# A two-helix minibinder on a cupin domain from Gimesia

The surface this binder covers, on a cupin domain protein from Gimesia, is a set of β-strands and their adjoining loops. Aromatic and aliphatic side chains occupy its middle, with polar and charged ones around the rim. The binder, 63 residues long, lays two helices across it.

Target sequence: MDKEPQPLSDASHLYEVERTQFHAQRPGFRIIELQISPTQSVPWHYHNHIQDTFYVIEGALKIYVQDPEEEITLAAGETFSVRPRRPHLVTNAGTTSTTFLVLQGIGEYDFVPLNEHGQ

Starting binder: NSRRLIRSLRRFLRPYVEQVREELRERRDGDEDEEEDERLIEALEELAEELLESIAEEYERRQ

The two are predicted to dock like this:
């Protein structure tokens, strides 16, 4: 009974954040602002078609990726891009809330959740 | 402050828009796609300016 996780068109029910704001949402492209507390995260996942590009407005992010495994820390004003199908986990690297943009495109949005080990 | 944030964000957005433009060229499949791609880029550039203004106003208000 091994079943691949189904891609989701909406992942808002899978994790909690302090604040979400859409700055742009068009076919094939989204710009989202997220604010997360030190204990909140966007859980392990990947996207089939879009690239995620992160820009930190305030605070710090720590992003864990696979294929290959890397750990990236971003301070305010720094960026990192995650190609389609690369698993990633987005966490707060600091002790206060972190606010960041996620620019997502180009392509159809989906969210493929993974377990707590990125599998 | 908000002025430094806006400068940093502009520095990020410029190459980002060019990356999107290049990706669209690589995916293009015909002349009709070219017109739609140019409209998307124009809209993205307009949205980028609106985004900068919105974020600057938001973060000035929070101070």
């Amino acid at each position: 009974m091994d079943k691949e996780p189904q891609p989701l068109s909406d992942a808002s029910h899978l994790y909690e954040v302090e604040r979400t704001q859409f700055h742009a949402q068009r076919p094939g492209f989204r710009i989202i602002e997220l604010q997360i507390s030190p204990t909140q995260s966007v859980p392990w996942h990947y996207h089939n078609h879009i690239q995620d590009t992160f820009y930190v407005i305030e605070g710090a992010l720590k992003i864990y990726v696979q294929d290959p495994e890397e750990e990236i820390t971003l301070a305010a004003g720094e960026t990192f891009s995650v190609r389609p199908r690369r698993p990633h986990l987005v966490t707060n690297a600091g002790t206060t809330s972190t606010t960041f943009l996620v620019l997502q495109g180009i392509g159809e949005y989906d969210f493929v959740p993974l377990n707590e080990h990125g599998q | 402050n908000s002025r430094r944030l806006i400068r940093s964000l502009r520095r990020f957005l410029r190459p980002y828009v060019e990356q999107v433009r290049e990706e669209l060229r690589e995916r293009r499949d015909g002349d009709e796609d070219e017109e739609e791609d140019e409209r998307l880029i124009e809209a993205l550039e307009e949205l980028a300016e609106e985004l900068l203004e919105s974020i600057a106003e938001e973060y000035e208000r929070r101070q």

All structures and outcomes here are computed, so every statement about binding is a prediction rather than a measurement.

Initially, the first helix runs from the target's Ile57 past Tyr55 and Leu103 to the loop bearing Ile106. The second covers the target's Phe29, Ile31 and His23. Each variant is made from, and compared with, the best design so far. Mutated residues are always the binder's.

## The first helix over Tyr55 and Leu103

The first variant has phenylalanine in place of Ser8, which hydrogen-bonds to the target's Tyr55, and aspartate in place of Tyr59, which has no steady target contact. The pair is predicted to impair binding severely, and no reliable pose emerges. A ring may crowd Tyr55, or aspartate may weaken the second helix; the effects cannot be separated.

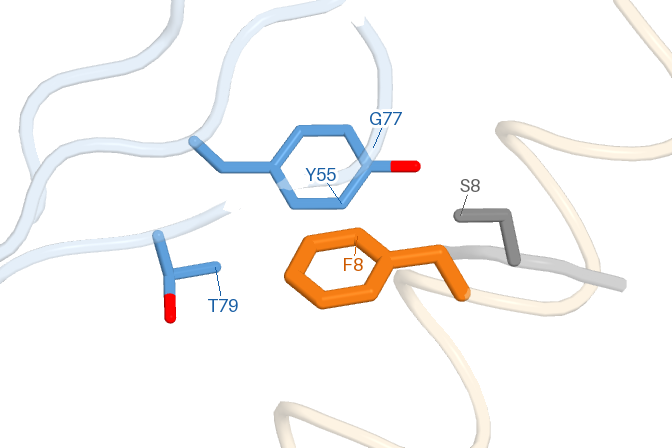
Phenylalanine in place of Ser8, overlaid on the earlier pose near Tyr55 and Thr79, with the old side chain gray, the new one orange and target residues blue. These views use one predicted model apiece and draw its polar contacts as dashes; the discussion ignores those that don't recur across predictions.

Next comes arginine in place of Phe12, whose ring rests on the target's Thr53, Tyr55, Thr79 and Leu103. This variant underperforms badly in silico and cannot be placed with confidence. The largely nonpolar patch probably suits a ring and offers little compensation for burying a charge.

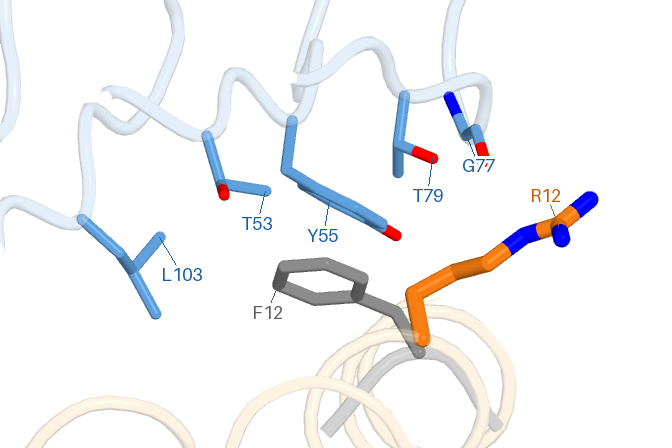
Arginine in place of Phe12, overlaid on the earlier pose beside the target's Thr53, Tyr55, Thr79 and Leu103.

Serine in place of Leu13 alters a side chain that only grazes the target's Leu103. It is predicted to impair binding. Ser13 makes no steady contact, and although new contacts form elsewhere, the binder's Leu5 and Leu24 lose the target's Ile57 and Ile106. Leucine may help hold the helices in position.

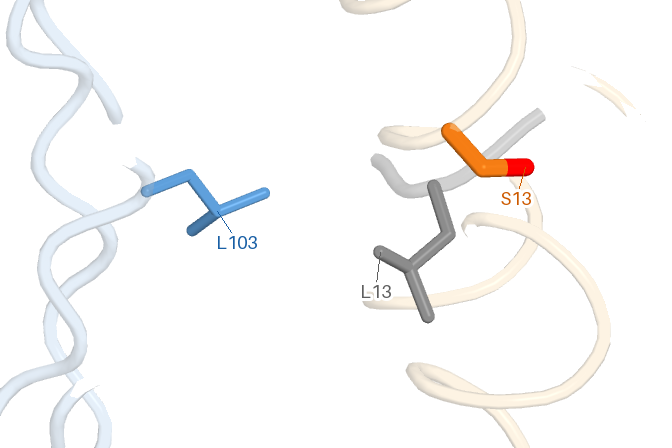
Serine in place of Leu13, near the target's Leu103.

With isoleucine in place of the same Leu13, the design performs about equally in silico. Ile13 also lacks steady target contact, but the packing at both ends of the helix survives. Nonpolar bulk here seems to matter more than touching Leu103.

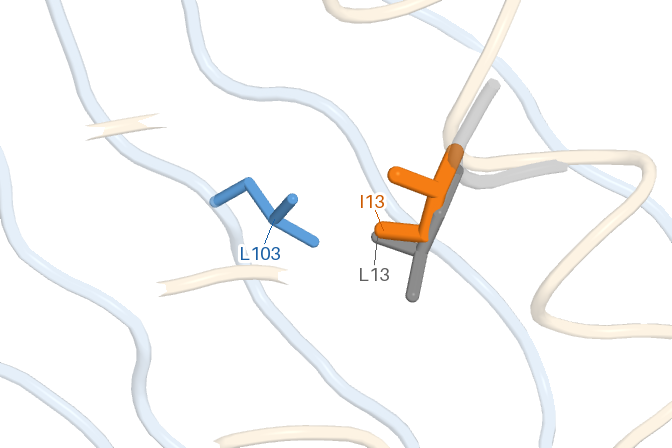
Isoleucine in place of Leu13, near the target's Leu103.

Another variant combines methionine in place of Leu13 with phenylalanine in place of Tyr16, which lies against the target's Phe29, Thr53 and Leu103. Conservative as they look, these mutations are predicted to impair binding greatly, leaving the pose uncertain. The missing hydroxyl or the more flexible methionine could be responsible.

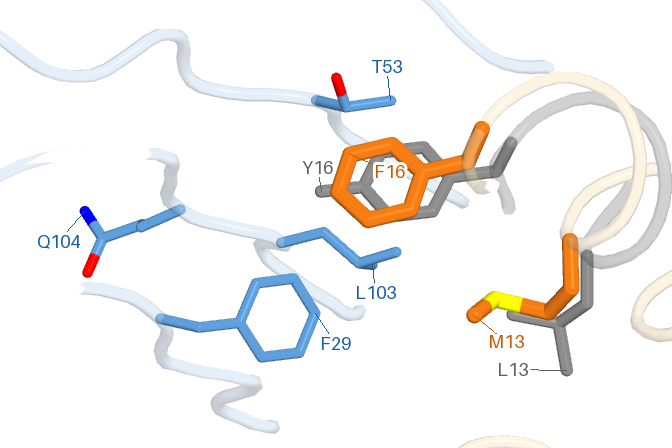
Phenylalanine in place of Tyr16 and methionine in place of Leu13, with the target's Phe29, Thr53 and Leu103.

## The edges of the site

Proline in place of Arg27, which hydrogen-bonds to the backbone of the target's Ile106, comes with tryptophan in place of Glu58, which brushes the target's Arg19 and Gln21. The variant underperforms in silico, with no dependable pose. Proline may distort the end of the helix, while tryptophan may fit the polar rim poorly.

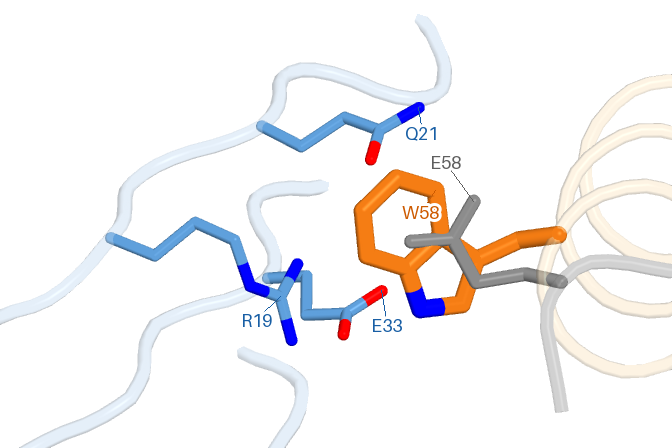
Tryptophan in place of Glu58, beside the target's Arg19, Gln21 and Glu33.

Glutamate in place of Leu40 changes a residue in faint contact with the target's Ile106. This mutation is predicted to impair binding. Glu40 finds no steady partner, and the binder's Leu24 comes away from Ile106. A charge probably disturbs the nonpolar cluster beside that loop.

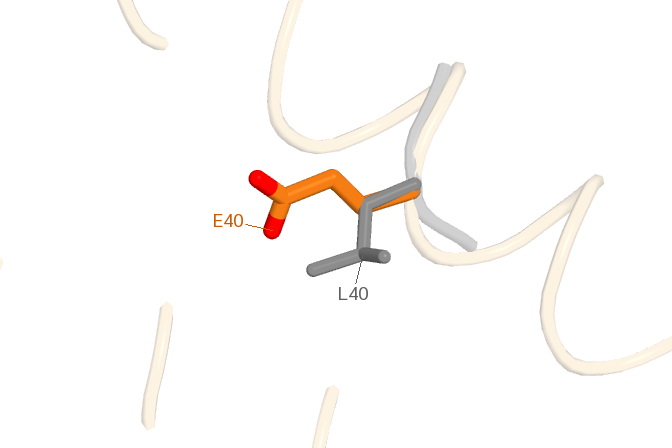
Glutamate in place of Leu40, with the earlier binder overlaid on the new pose.

The next variant puts glutamate in place of Ser8, the hydrogen-bond partner of the target's Tyr55. It outperforms the starting design by a wide margin in silico and is carried forward. Glu8 hardly touches Tyr55, and Arg27 loses its bond to the target backbone, so neither hydrogen bond appears essential. On the second helix, Leu47 gains the target's Gln25 and Phe29, and Glu50 gains Ala24. Glutamate may stabilize its arginine-rich helix, but its own target contact does not explain the gain.

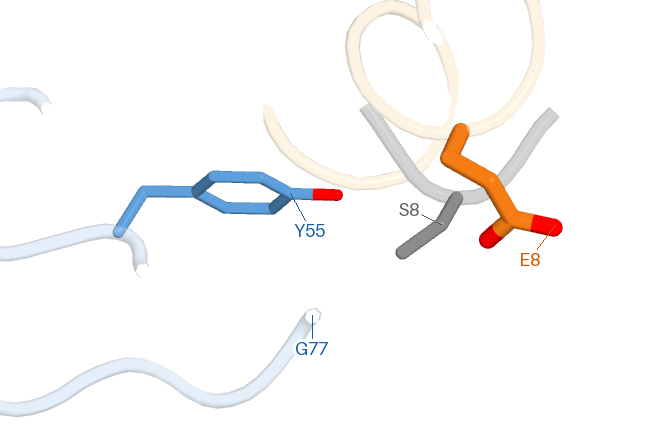
Glutamate in place of Ser8, near the target's Tyr55 and Gly77.

## The second helix along His23 and Arg26

Tyrosine in place of Ser54 replaces a residue that both nestles against the target's His23 and hydrogen-bonds to it. The result underperforms heavily in silico and has no trustworthy pose. The helix probably passes too close to the strand to admit a ring.

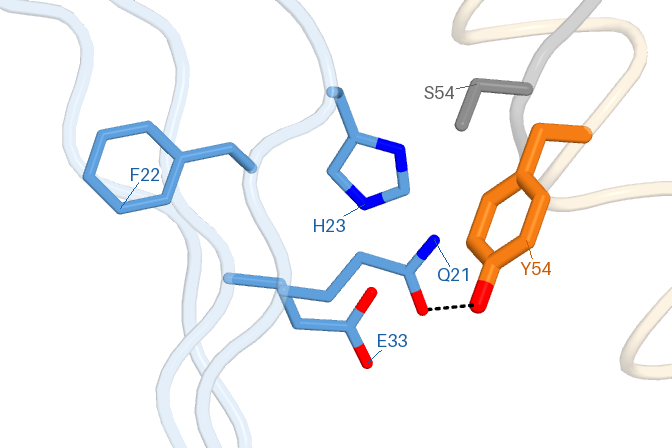
Tyrosine in place of Ser54, among the target's Gln21, Phe22, His23 and Glu33.

Glutamate in place of that same Ser54 is paired with glutamine in place of Glu58, which now leans on the target's Gln21. Together they are predicted to impair binding sharply, and the pose is again unresolved. Crowding at position 54 would fit, although losing a negative charge near the target's Arg19 could contribute.

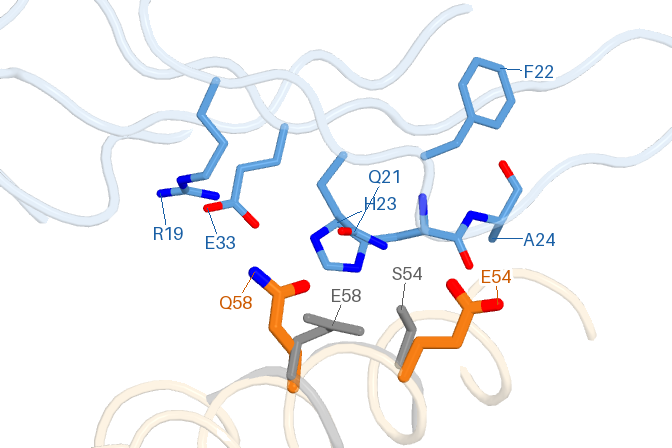
Glutamate in place of Ser54 and glutamine in place of Glu58, overlaid on the earlier pose near the target's Arg19, Gln21 and His23.

The following variant carries glutamine in place of Glu46, which skims the target's Arg26, and proline in place of Glu50, which touches Ala24 and forms a salt bridge with Arg26. In silico it underperforms markedly, without a credible pose. Two negative charges vanish beside an arginine, and a mid-helix proline breaks backbone hydrogen bonding; either could account for this.

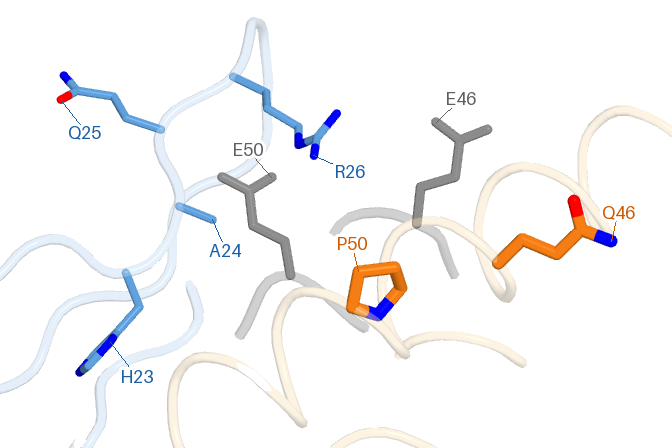
Proline in place of Glu50 and glutamine in place of Glu46, along the target's His23 to Arg26.

Aspartate in place of Glu46, at the fringe of the target's Arg26, is tested with isoleucine in place of Val17, which has no steady target contact. The combination is predicted to improve binding, and both mutations are kept. Asp46 still only skims Arg26, and Ile17 stays off the target. Better packing within the binder is possible, but the contacts reveal neither the cause nor which mutation helps.

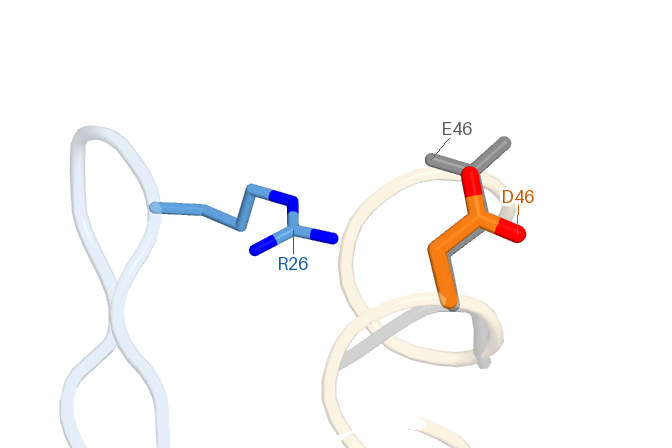
Aspartate in place of Glu46, near the target's Arg26.

## The loops and the flanking strands

Asparagine in place of Gln19, which just reaches the target's Gln51, accompanies glycine in place of Leu24, which sits against Ile106. A large impairment of binding is predicted, and no convincing pose is found. Glycine removes a nonpolar contact, and both new residues favor helices less, so the first helix may loosen.

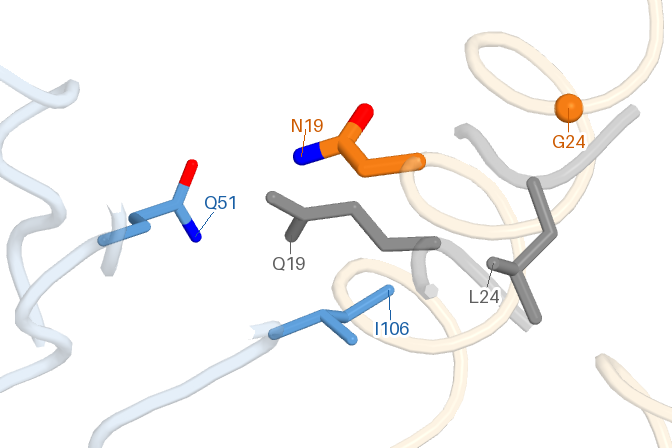
Glycine in place of Leu24 and asparagine in place of Gln19, overlaid on the earlier pose with the target's Gln51 and Ile106.

Glycine in place of Ser54 removes the side chain bonded to the target's His23. The variant underperforms the best design so far by a long way in silico. Gly54 has no steady contact, and the binder's Leu47 loses the target's Gln25, Phe29 and Ile31, though Tyr16 regains Phe29. Smallness alone is not enough: serine probably fits the gap while supplying a hydroxyl and a less flexible backbone.

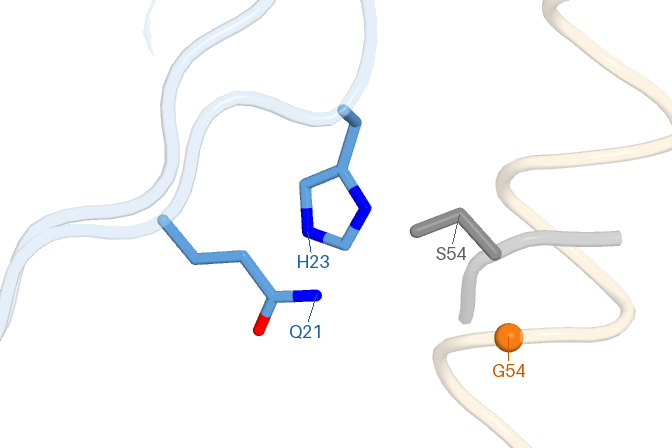
Glycine in place of Ser54, beside the target's Gln21 and His23.

Tyrosine in place of Leu40, now lightly touching the target's Phe29, is joined by alanine in place of Leu47, which spans Ala24, Gln25, Arg26, Phe29 and Ile31. This pair outperforms the best design so far in silico and is carried forward. Tyr40 hydrogen-bonds to the backbone of the target's Gly28 and lies against Gly28, Phe29 and Ile106, while Ala47 retains only Phe29. The binder's Ala43 also reaches Phe29, Glu23 meets Ile106, and Ser54 switches from His23 to Gln21. Adding bulk at one position and removing it at another may reseat the helix, though neither mutation can be credited alone.

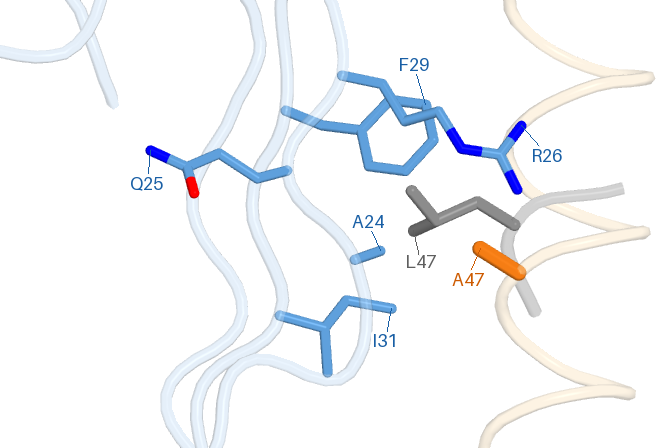
Alanine in place of Leu47, facing the target's Ala24, Gln25, Arg26, Phe29 and Ile31.

Methionine in place of Leu5 changes the side chain resting on the target's Ile57. Predicted binding stays about the same, and leucine is retained. Met5 grazes Tyr55 and Ile57, Leu9 gains a backbone hydrogen bond to Tyr55, and Ser54 loses its bond to Gln21. This peripheral position seems to accept either nonpolar residue.

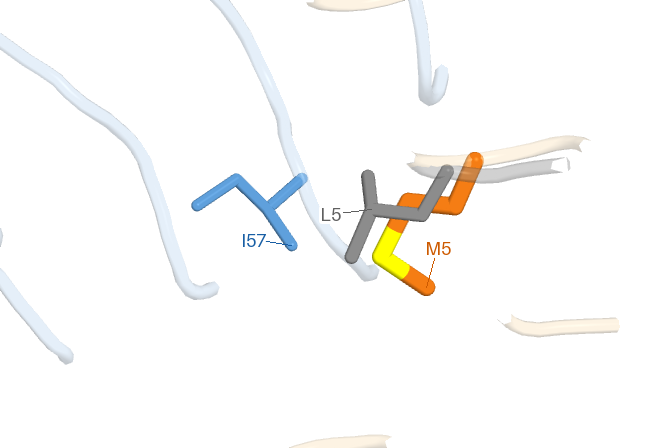
Methionine in place of Leu5, near the target's Ile57.

## The whole interface

The best design overall carries Glu8, Ile17, Tyr40, Asp46 and Ala47. It far outperforms the starting binder in silico, and its interface is modelled with confidence.

Final binder: NSRRLIRELRRFLRPYIEQVREELRERRDGDEDEEEDERYIEALEDAAEELLESIAEEYERRQ

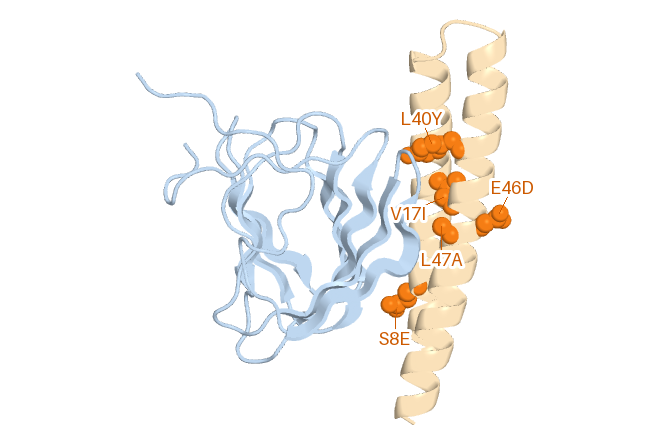
The final complex, with the target pale blue, the binder pale orange and the side chains that differ from the start as orange spheres.

The predictions favor a continuous nonpolar face on the binder. Phe12 and Tyr16 cover the target's Thr53 and Leu103, Leu5 and Leu9 cover Ile57 and Tyr55, and Val20 and Leu24 meet Ile106. On the second helix, Tyr40 paired with a small Ala47 joins Ala43 and Leu44 around the target's Phe29, while Leu51 covers His23, Ile31 and Leu101.

Around that core, they favor glutamate at binder position 8, leucine or isoleucine at 13, serine at 54, and acidic residues at 46 and 50 facing the target's Arg26. They disfavor arginine at 12, glutamate at 40, and either bulk or glycine at 54. Proline or glycine within the helices also looks best avoided, although most of that evidence comes from paired mutations.